# Editing a minibinder against a winged helix-turn-helix protein

The target is a winged helix-turn-helix domain-containing protein from Lysobacter capsici.

Target sequence: MKVSKQAALVRNHLFTEAHLTSWQAEGVYRIRRLASRISELKNAGYEIEKARCTDATGQPYTRYSFSKAQKRTRAPRKEPVQSQRRYTVAELQAGYADYAMKQDYFDDRYSAESDARDFARYMETHA

Starting binder: ESEIERVAKNLIKVGEEVEKILDGGEVFSPEEVKKVDEFRVDFLVLKRLLKESGGDNKEYKKVYEEKEELFEEARFMMEQFLN

Computed backbone of the complex, before any changes:
Amino acid sequence: MKVSKQAALVRNHLFTEAHLTSWQAEGVYRIRRLASRISELKNAGYEIEKARCTDATGQPYTRYSFSKAQKRTRAPRKEPVQSQRRYTVAELQAGYADYAMKQDYFDDRYSAESDARDFARYMETHA
Amino acid sequence: ESEIERVAKNLIKVGEEVEKILDGGEVFSPEEVKKVDEFRVDFLVLKRLLKESGGDNKEYKKVYEEKEELFEEARFMMEQFLN
């Protein structure tokens, strides 16, 4: 399975270095959405570990690394994610509204559907 | 209990399940996909409620901030299934 150019940069970094953080990804590779690239690699079958860390000022951050087995193997160790049901924007909007009404987040369906449309638009612009 | 408290509690509860789903799986069942989608809804509703609040919701703002990275993972996962 092919990965994006940015995910390939992350993959190469994780094979040569101990770990990668979002700040390193942005500063070194101009990758603004590291977690997305990590998910892409996981879906391609790479074993990636996540560690929640705290910097010297007490602020939390996440470090990503390959497992030891993944570093030794170099190829994906797991089967790529494939053949999964695809969803339309309309299906996601309906599911959003259904859940929001079930949770009593809105007084009426129209309000929930309006919020769901704004959500779908957010997804399209941040893809 | 208030709306924002209810949303934050739901977000925490569902977020714990979603973290396990996203850390453990490469193939996701329809139920797992639905749970990840529900987490995304809770997160975005909390974001909206915090934006609308007067600033006395520091506890819930912390919950939002703690779940921000998981939300990005969930969003990316769902985008791969979007047609």

All structures and outcomes here are computed predictions, unverified by measurement.

## R48Y

Binder Arg48, in helix 2, rests against target Phe106 and forms a salt bridge with Asp115. Does R48Y loosen the binder's hold?

Yes, the predicted hold is reduced, so the starting design remains the baseline. The model cannot place this variant reliably; a bulky ring may fit poorly beside the aspartate.

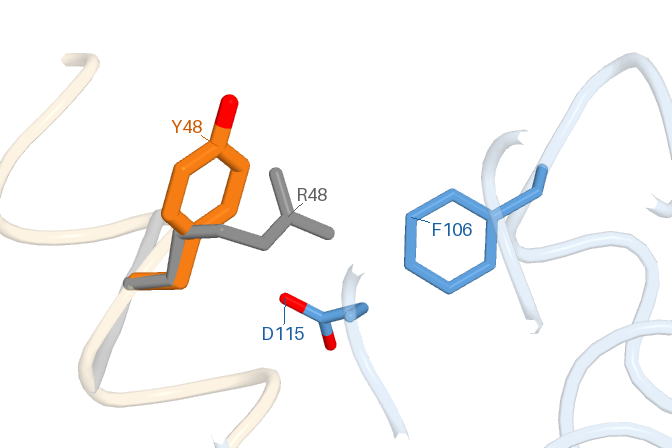
R48Y overlaid on the earlier pose, with the old side chain gray, the new orange, and target Phe106 and Asp115 blue. Throughout, dashed lines are the polar contacts of just the one model drawn; the text goes by what most predictions agree on, which may be fewer bonds.

## R40F

Binder Arg40, in helix 2, only grazes target Leu92 and Met123. Does R40F compromise binding?

No, it is a large predicted improvement and becomes the baseline. Phe40 meets target Phe119, and the pose shifts, bringing binder Asp37 against target Leu92 but breaking Arg48's salt bridge. This greasy patch probably prefers a ring to a charge.

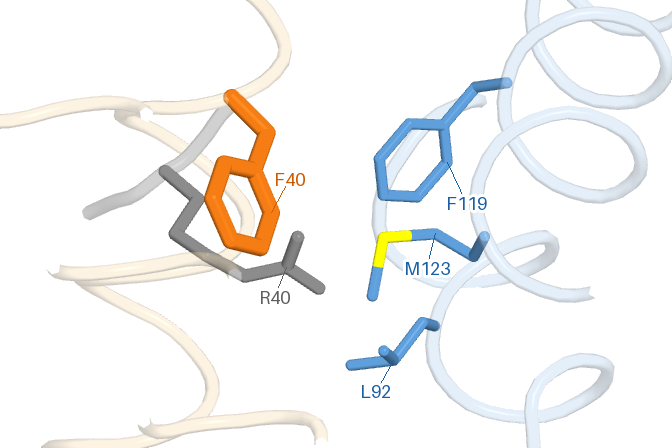
R40F with target Leu92, Phe119 and Met123.

## N10W, D23S and L82V

In binder helix 1, Asn10 hydrogen-bonds to target Gln103 and Tyr105, while Asp23 has no steady partner. The binder's loop residue Leu82 touches target Val89 and Leu92. Would N10W, D23S and L82V together give a better binder?

No, a far worse one is predicted. Trp10 loses the hydrogen bonds and Val82 loses target Leu92. These losses may outweigh new backbone hydrogen bonds to target Ser39 and Arg85, but no edit can be singled out.

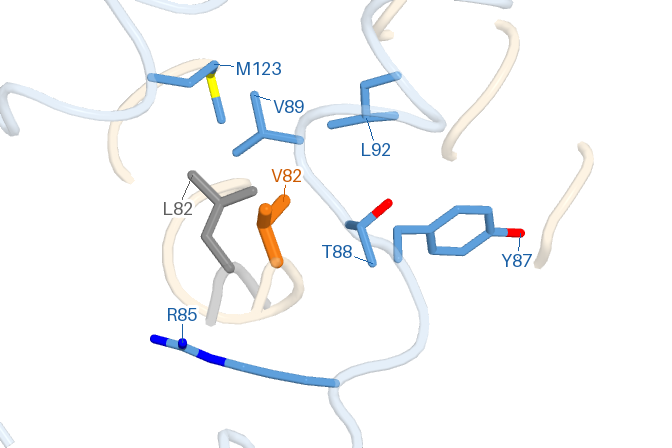
L82V with target Arg85, Val89 and Leu92.

## M77E

Binder Met77, in helix 3, brushes target Asn43. How does M77E affect affinity?

Predicted affinity shows no discernible change, and the baseline stays. Glu77 touches target Ser39 and hydrogen-bonds to Asn43, perhaps just repaying the cost of shedding water.

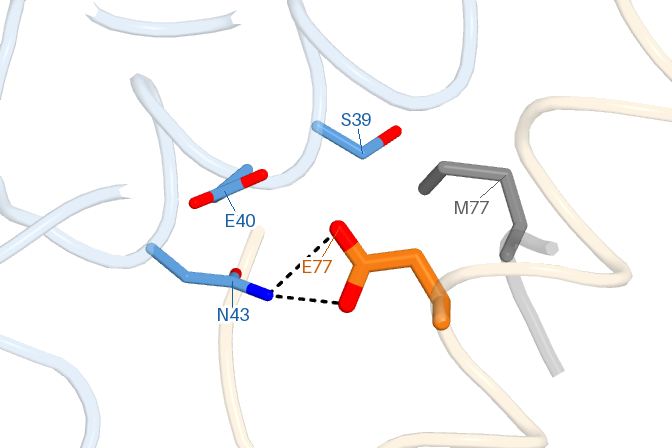
M77E with target Ser39, Glu40 and Asn43.

## E69Y

Binder Glu69, in helix 3, forms a salt bridge with target Arg32. Does E69Y weaken the hold?

No, the modelled hold is unaffected, and Glu69 stays. Tyr69 hardly reaches target Arg32 and Arg33, suggesting that the bridge contributes little.

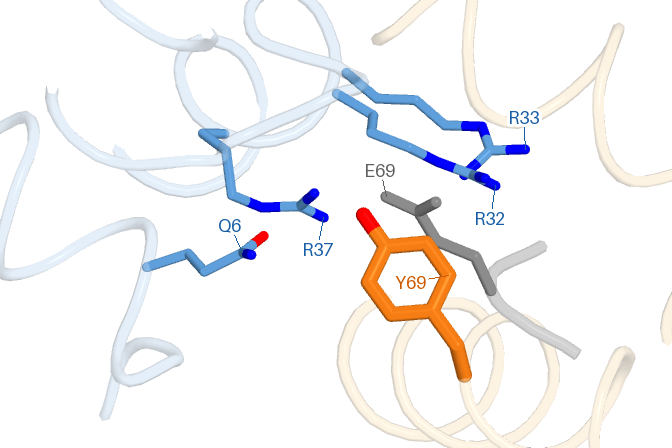
E69Y with target Arg32 and Arg33.

## R75M

Binder Arg75, in helix 3, lies against target Tyr122, Met123 and His126, hydrogen-bonding to the tyrosine. Does R75M compromise binding?

No, predicted binding improves, and the edit joins the baseline. Met75 keeps those neighbours without the hydrogen bond, while binder Phe40 and Leu82 gain contact with target Met123. A flexible, uncharged chain probably suits this largely nonpolar surface.

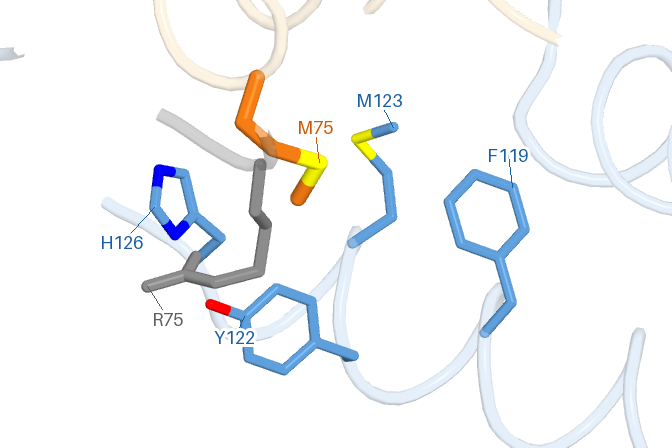
R75M with target Tyr122, Met123 and His126.

## V41A, M75F and N83Q

Binder Val41, in helix 2, touches target Tyr96, Tyr99, Ala100 and Tyr105. Met75 sits by target Met123, and the binder's terminal Asn83 meets target Arg85. Would V41A, M75F and N83Q give a better binder?

No, the prediction is far worse. Phe75 adds target Phe119 and Gln83 pairs backbones with target Tyr87, but Ala41 loses target Ala100 and Tyr105. Alanine may leave a gap, though its effect is not isolated.

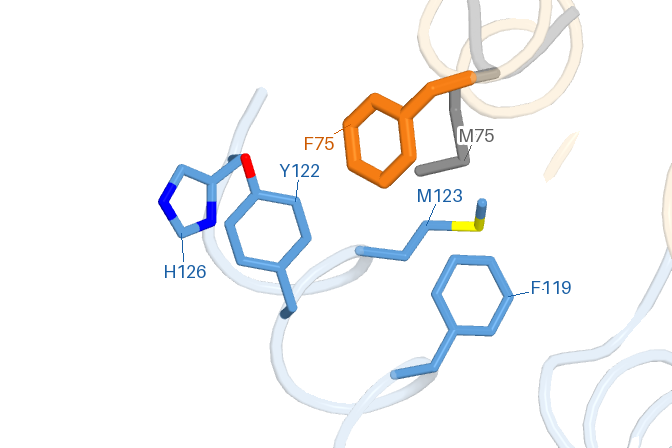
M75F with target Phe119, Tyr122, Met123 and His126.

## P30E, D37N and E79K

In binder helix 2, Pro30 grazes target Tyr87, while Asp37 touches target Leu92 and hydrogen-bonds to Tyr96's backbone. Binder Glu79, in helix 3, skims target His126 and Ala127. How do P30E, D37N and E79K affect affinity?

Computed affinity is about the same, and none is kept. Glu30 makes little contact, while Asn37 bonds to the target backbone at Leu92, and Lys79 at Met123 and His126. Gains and losses may cancel.

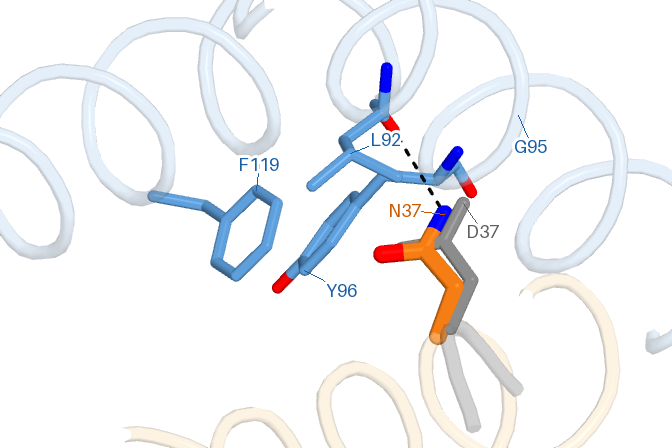
D37N with target Leu92 and Tyr96.

## E3L

Binder Glu3, in helix 1, scarcely reaches target Asp104 and Tyr105. Does E3L reduce the hold?

No, the predicted hold is unaffected, and the baseline stands. Leu3 settles against target Tyr105, apparently too small a gain to matter alone.

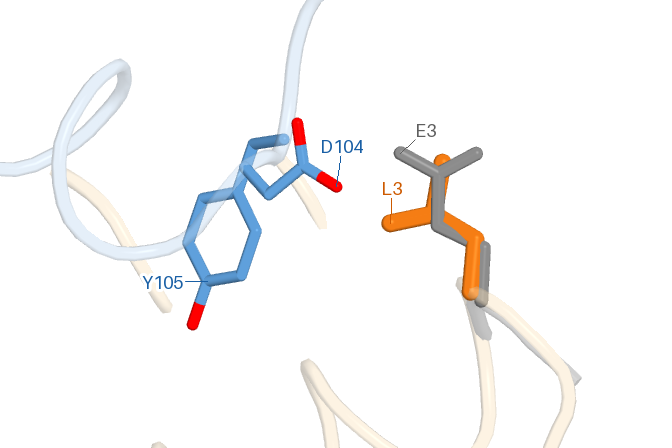
E3L with target Asp104 and Tyr105, the old binder overlaid on the new pose.

## F76L

Binder Phe76, in helix 3, rests on target Ser39 and Glu40. Does F76L compromise binding?

No, predicted binding matches the baseline, which is retained. The pose shifts and Leu76 has no steady partner, so the ring probably gains little from that polar surface.

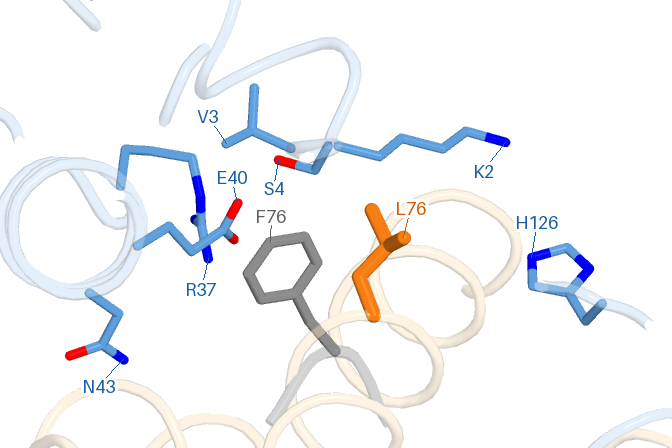
F76L with target Val3, Arg37 and Glu40.

## D42A

Binder Asp42, in helix 2, touches and hydrogen-bonds to target Tyr99 and Tyr105. Would ordering D42A give a better binder?

No, a far worse binder is expected. Ala42 retains only packing against Tyr99, and the binder adopts a different pose. The carboxylate likely sets the orientation by accepting hydrogen bonds from the tyrosine hydroxyls.

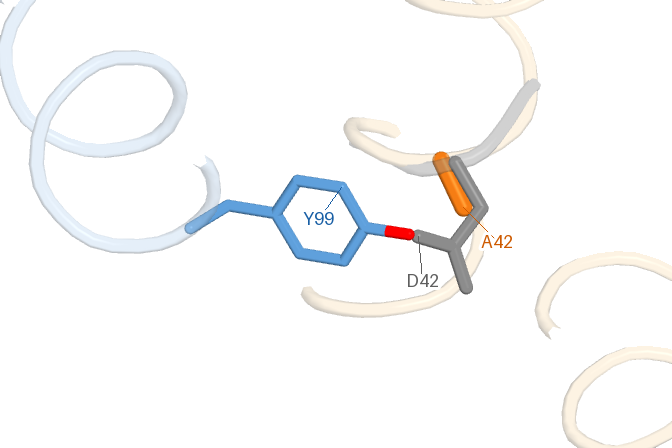
D42A with target Tyr99, the old binder overlaid on the new pose.

## N83Y

Binder Asn83, at the chain's end, touches target Arg85. What does N83Y do to affinity?

Predicted affinity decreases. Tyr83 pairs backbones with target Tyr87 and touches Thr88, but binder Met78 loses target Leu92. Accommodating the ring may disturb nearby packing.

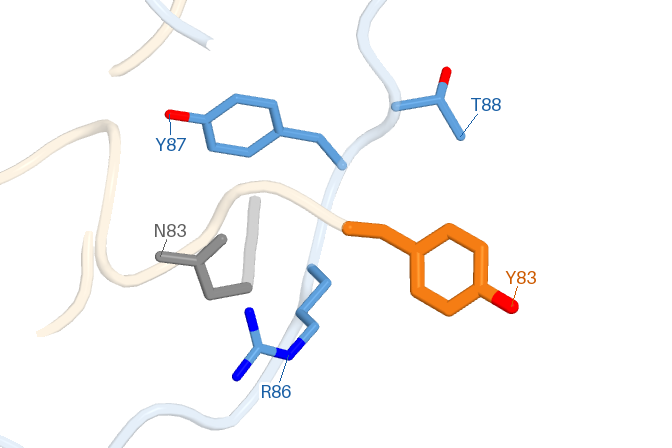
N83Y with target Arg86, Tyr87 and Thr88, the old binder overlaid on the new pose.

## E26Q

Binder Glu26, in the loop after helix 1, touches target Val81. Does E26Q loosen the hold?

Yes, the modelled hold is reduced. Gln26 keeps that contact and adds a hydrogen bond to target Glu79's backbone, so the contacts do not explain the decline.

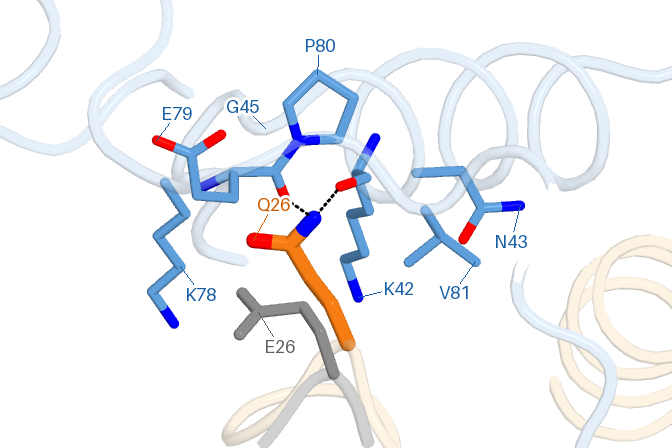
E26Q with target Glu79 and Val81.

## E3L, P30E and D37L

Binder Glu3 and Pro30 make only glancing contacts, while Asp37 meets target Leu92 and the Tyr96 backbone. Do E3L, P30E and D37L together compromise binding?

No, predicted binding improves, and all three enter the baseline. In a shifted pose, Leu3 touches target Tyr105, Glu30 forms a salt bridge with target Arg85, and Leu37 nestles among target Leu92, Gly95, Tyr96 and Phe119. E3L alone was neutral, as was a combination containing P30E, so Leu37's nonpolar packing is a plausible contributor, but the credit belongs to the set.

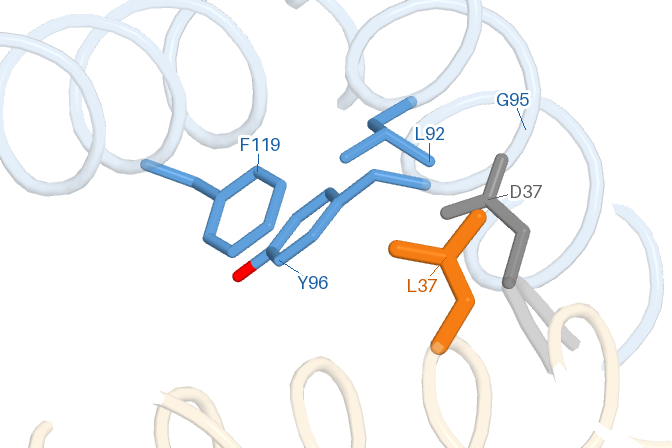
D37L with target Leu92, Gly95, Tyr96 and Phe119.

## E72H

Binder Glu72, in helix 3, brushes target Tyr122. Would E72H give a better binder?

No, an equivalent one is predicted, and Glu72 stays. His72 is just as peripheral, which probably explains the tolerance.

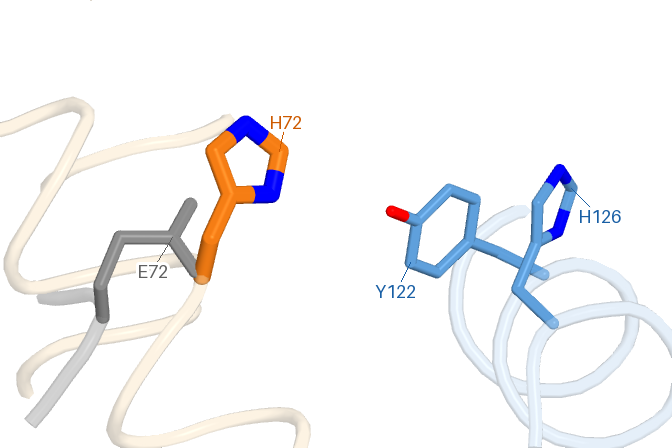
E72H with target Tyr122 and His126.

## F28T

The backbone of binder loop residue Phe28 hydrogen-bonds to target Gln84. How does F28T affect affinity?

Computed affinity decreases. Thr28 loses that bond, and binder Val27 also leaves Gln84. The ring may help shape the loop so that its backbone meets the target.

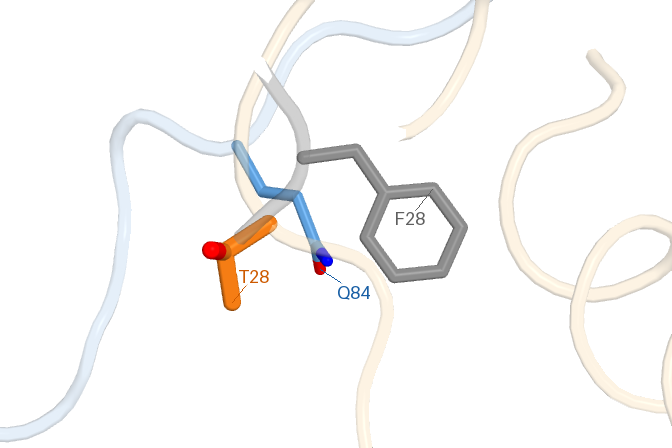
F28T with target Gln84.

## R48N

In the current baseline, binder Arg48 again forms a salt bridge with target Asp115. Does R48N weaken the hold?

No, the predicted hold is unaffected, and Arg48 stays. Asn48 hydrogen-bonds to Asp115, suggesting that a small polar group can serve where tyrosine, in the starting design, could not.

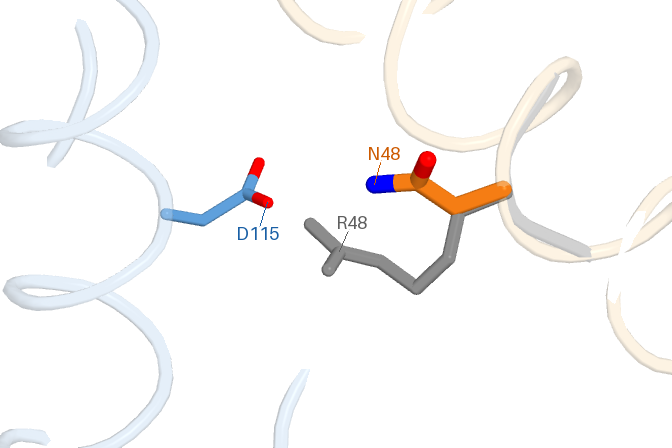
R48N with target Asp115, the old binder overlaid on the new pose.

## E79D

Binder Glu79, in helix 3, now lies against target His126. Does E79D compromise binding?

No, modelled binding matches the baseline, which stands. Asp79 touches target Ala127 instead, so the acid's length seems unimportant here.

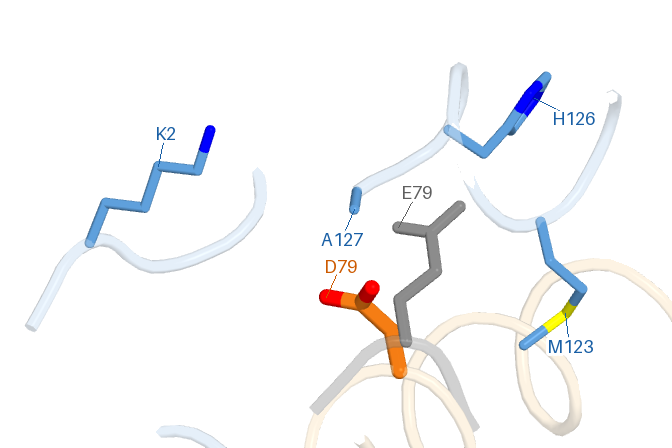
E79D with target His126 and Ala127.

## What the target wants

The best design carries E3L, P30E, D37L, R40F and R75M, and is predicted to bind far better than the start, with a confidently modelled interface.

Final binder: ESLIERVAKNLIKVGEEVEKILDGGEVFSEEEVKKVLEFFVDFLVLKRLLKESGGDNKEYKKVYEEKEELFEEAMFMMEQFLN

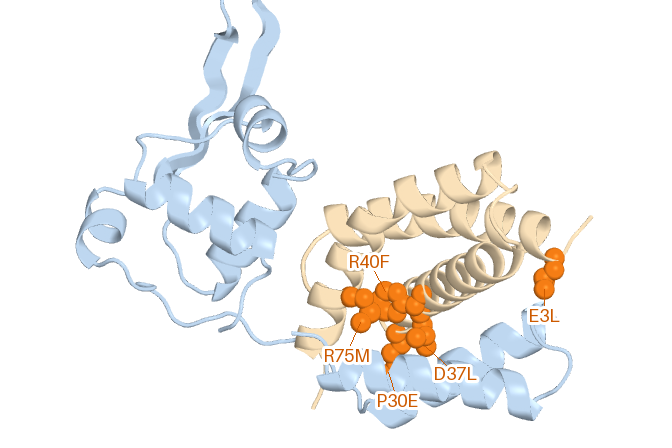
The final complex, with the target pale blue, the binder pale orange and side chains that differ from the start as orange spheres.

The predictions favor nonpolar side chains against the target's helical surface around Leu92, Tyr96, Phe119 and Met123: phenylalanine at binder position 40, methionine at 75 and, less certainly, leucine at 37 and valine at 41. They also favor specific polar partners, with binder Asp42 bonding to target Tyr99 and Tyr105, arginine or asparagine at 48 facing target Asp115, and possibly Asn10 bonding to target Gln103 and Tyr105.

They disfavor removing the binder's hydrogen bonds at 42, placing tyrosine at 48 or 83, and swapping loop residues Glu26 and Phe28 for glutamine and threonine. Binder positions 69, 72, 76, 77 and 79 tolerate the substitutions tried, and an added hydrogen bond does not by itself ensure stronger predicted binding.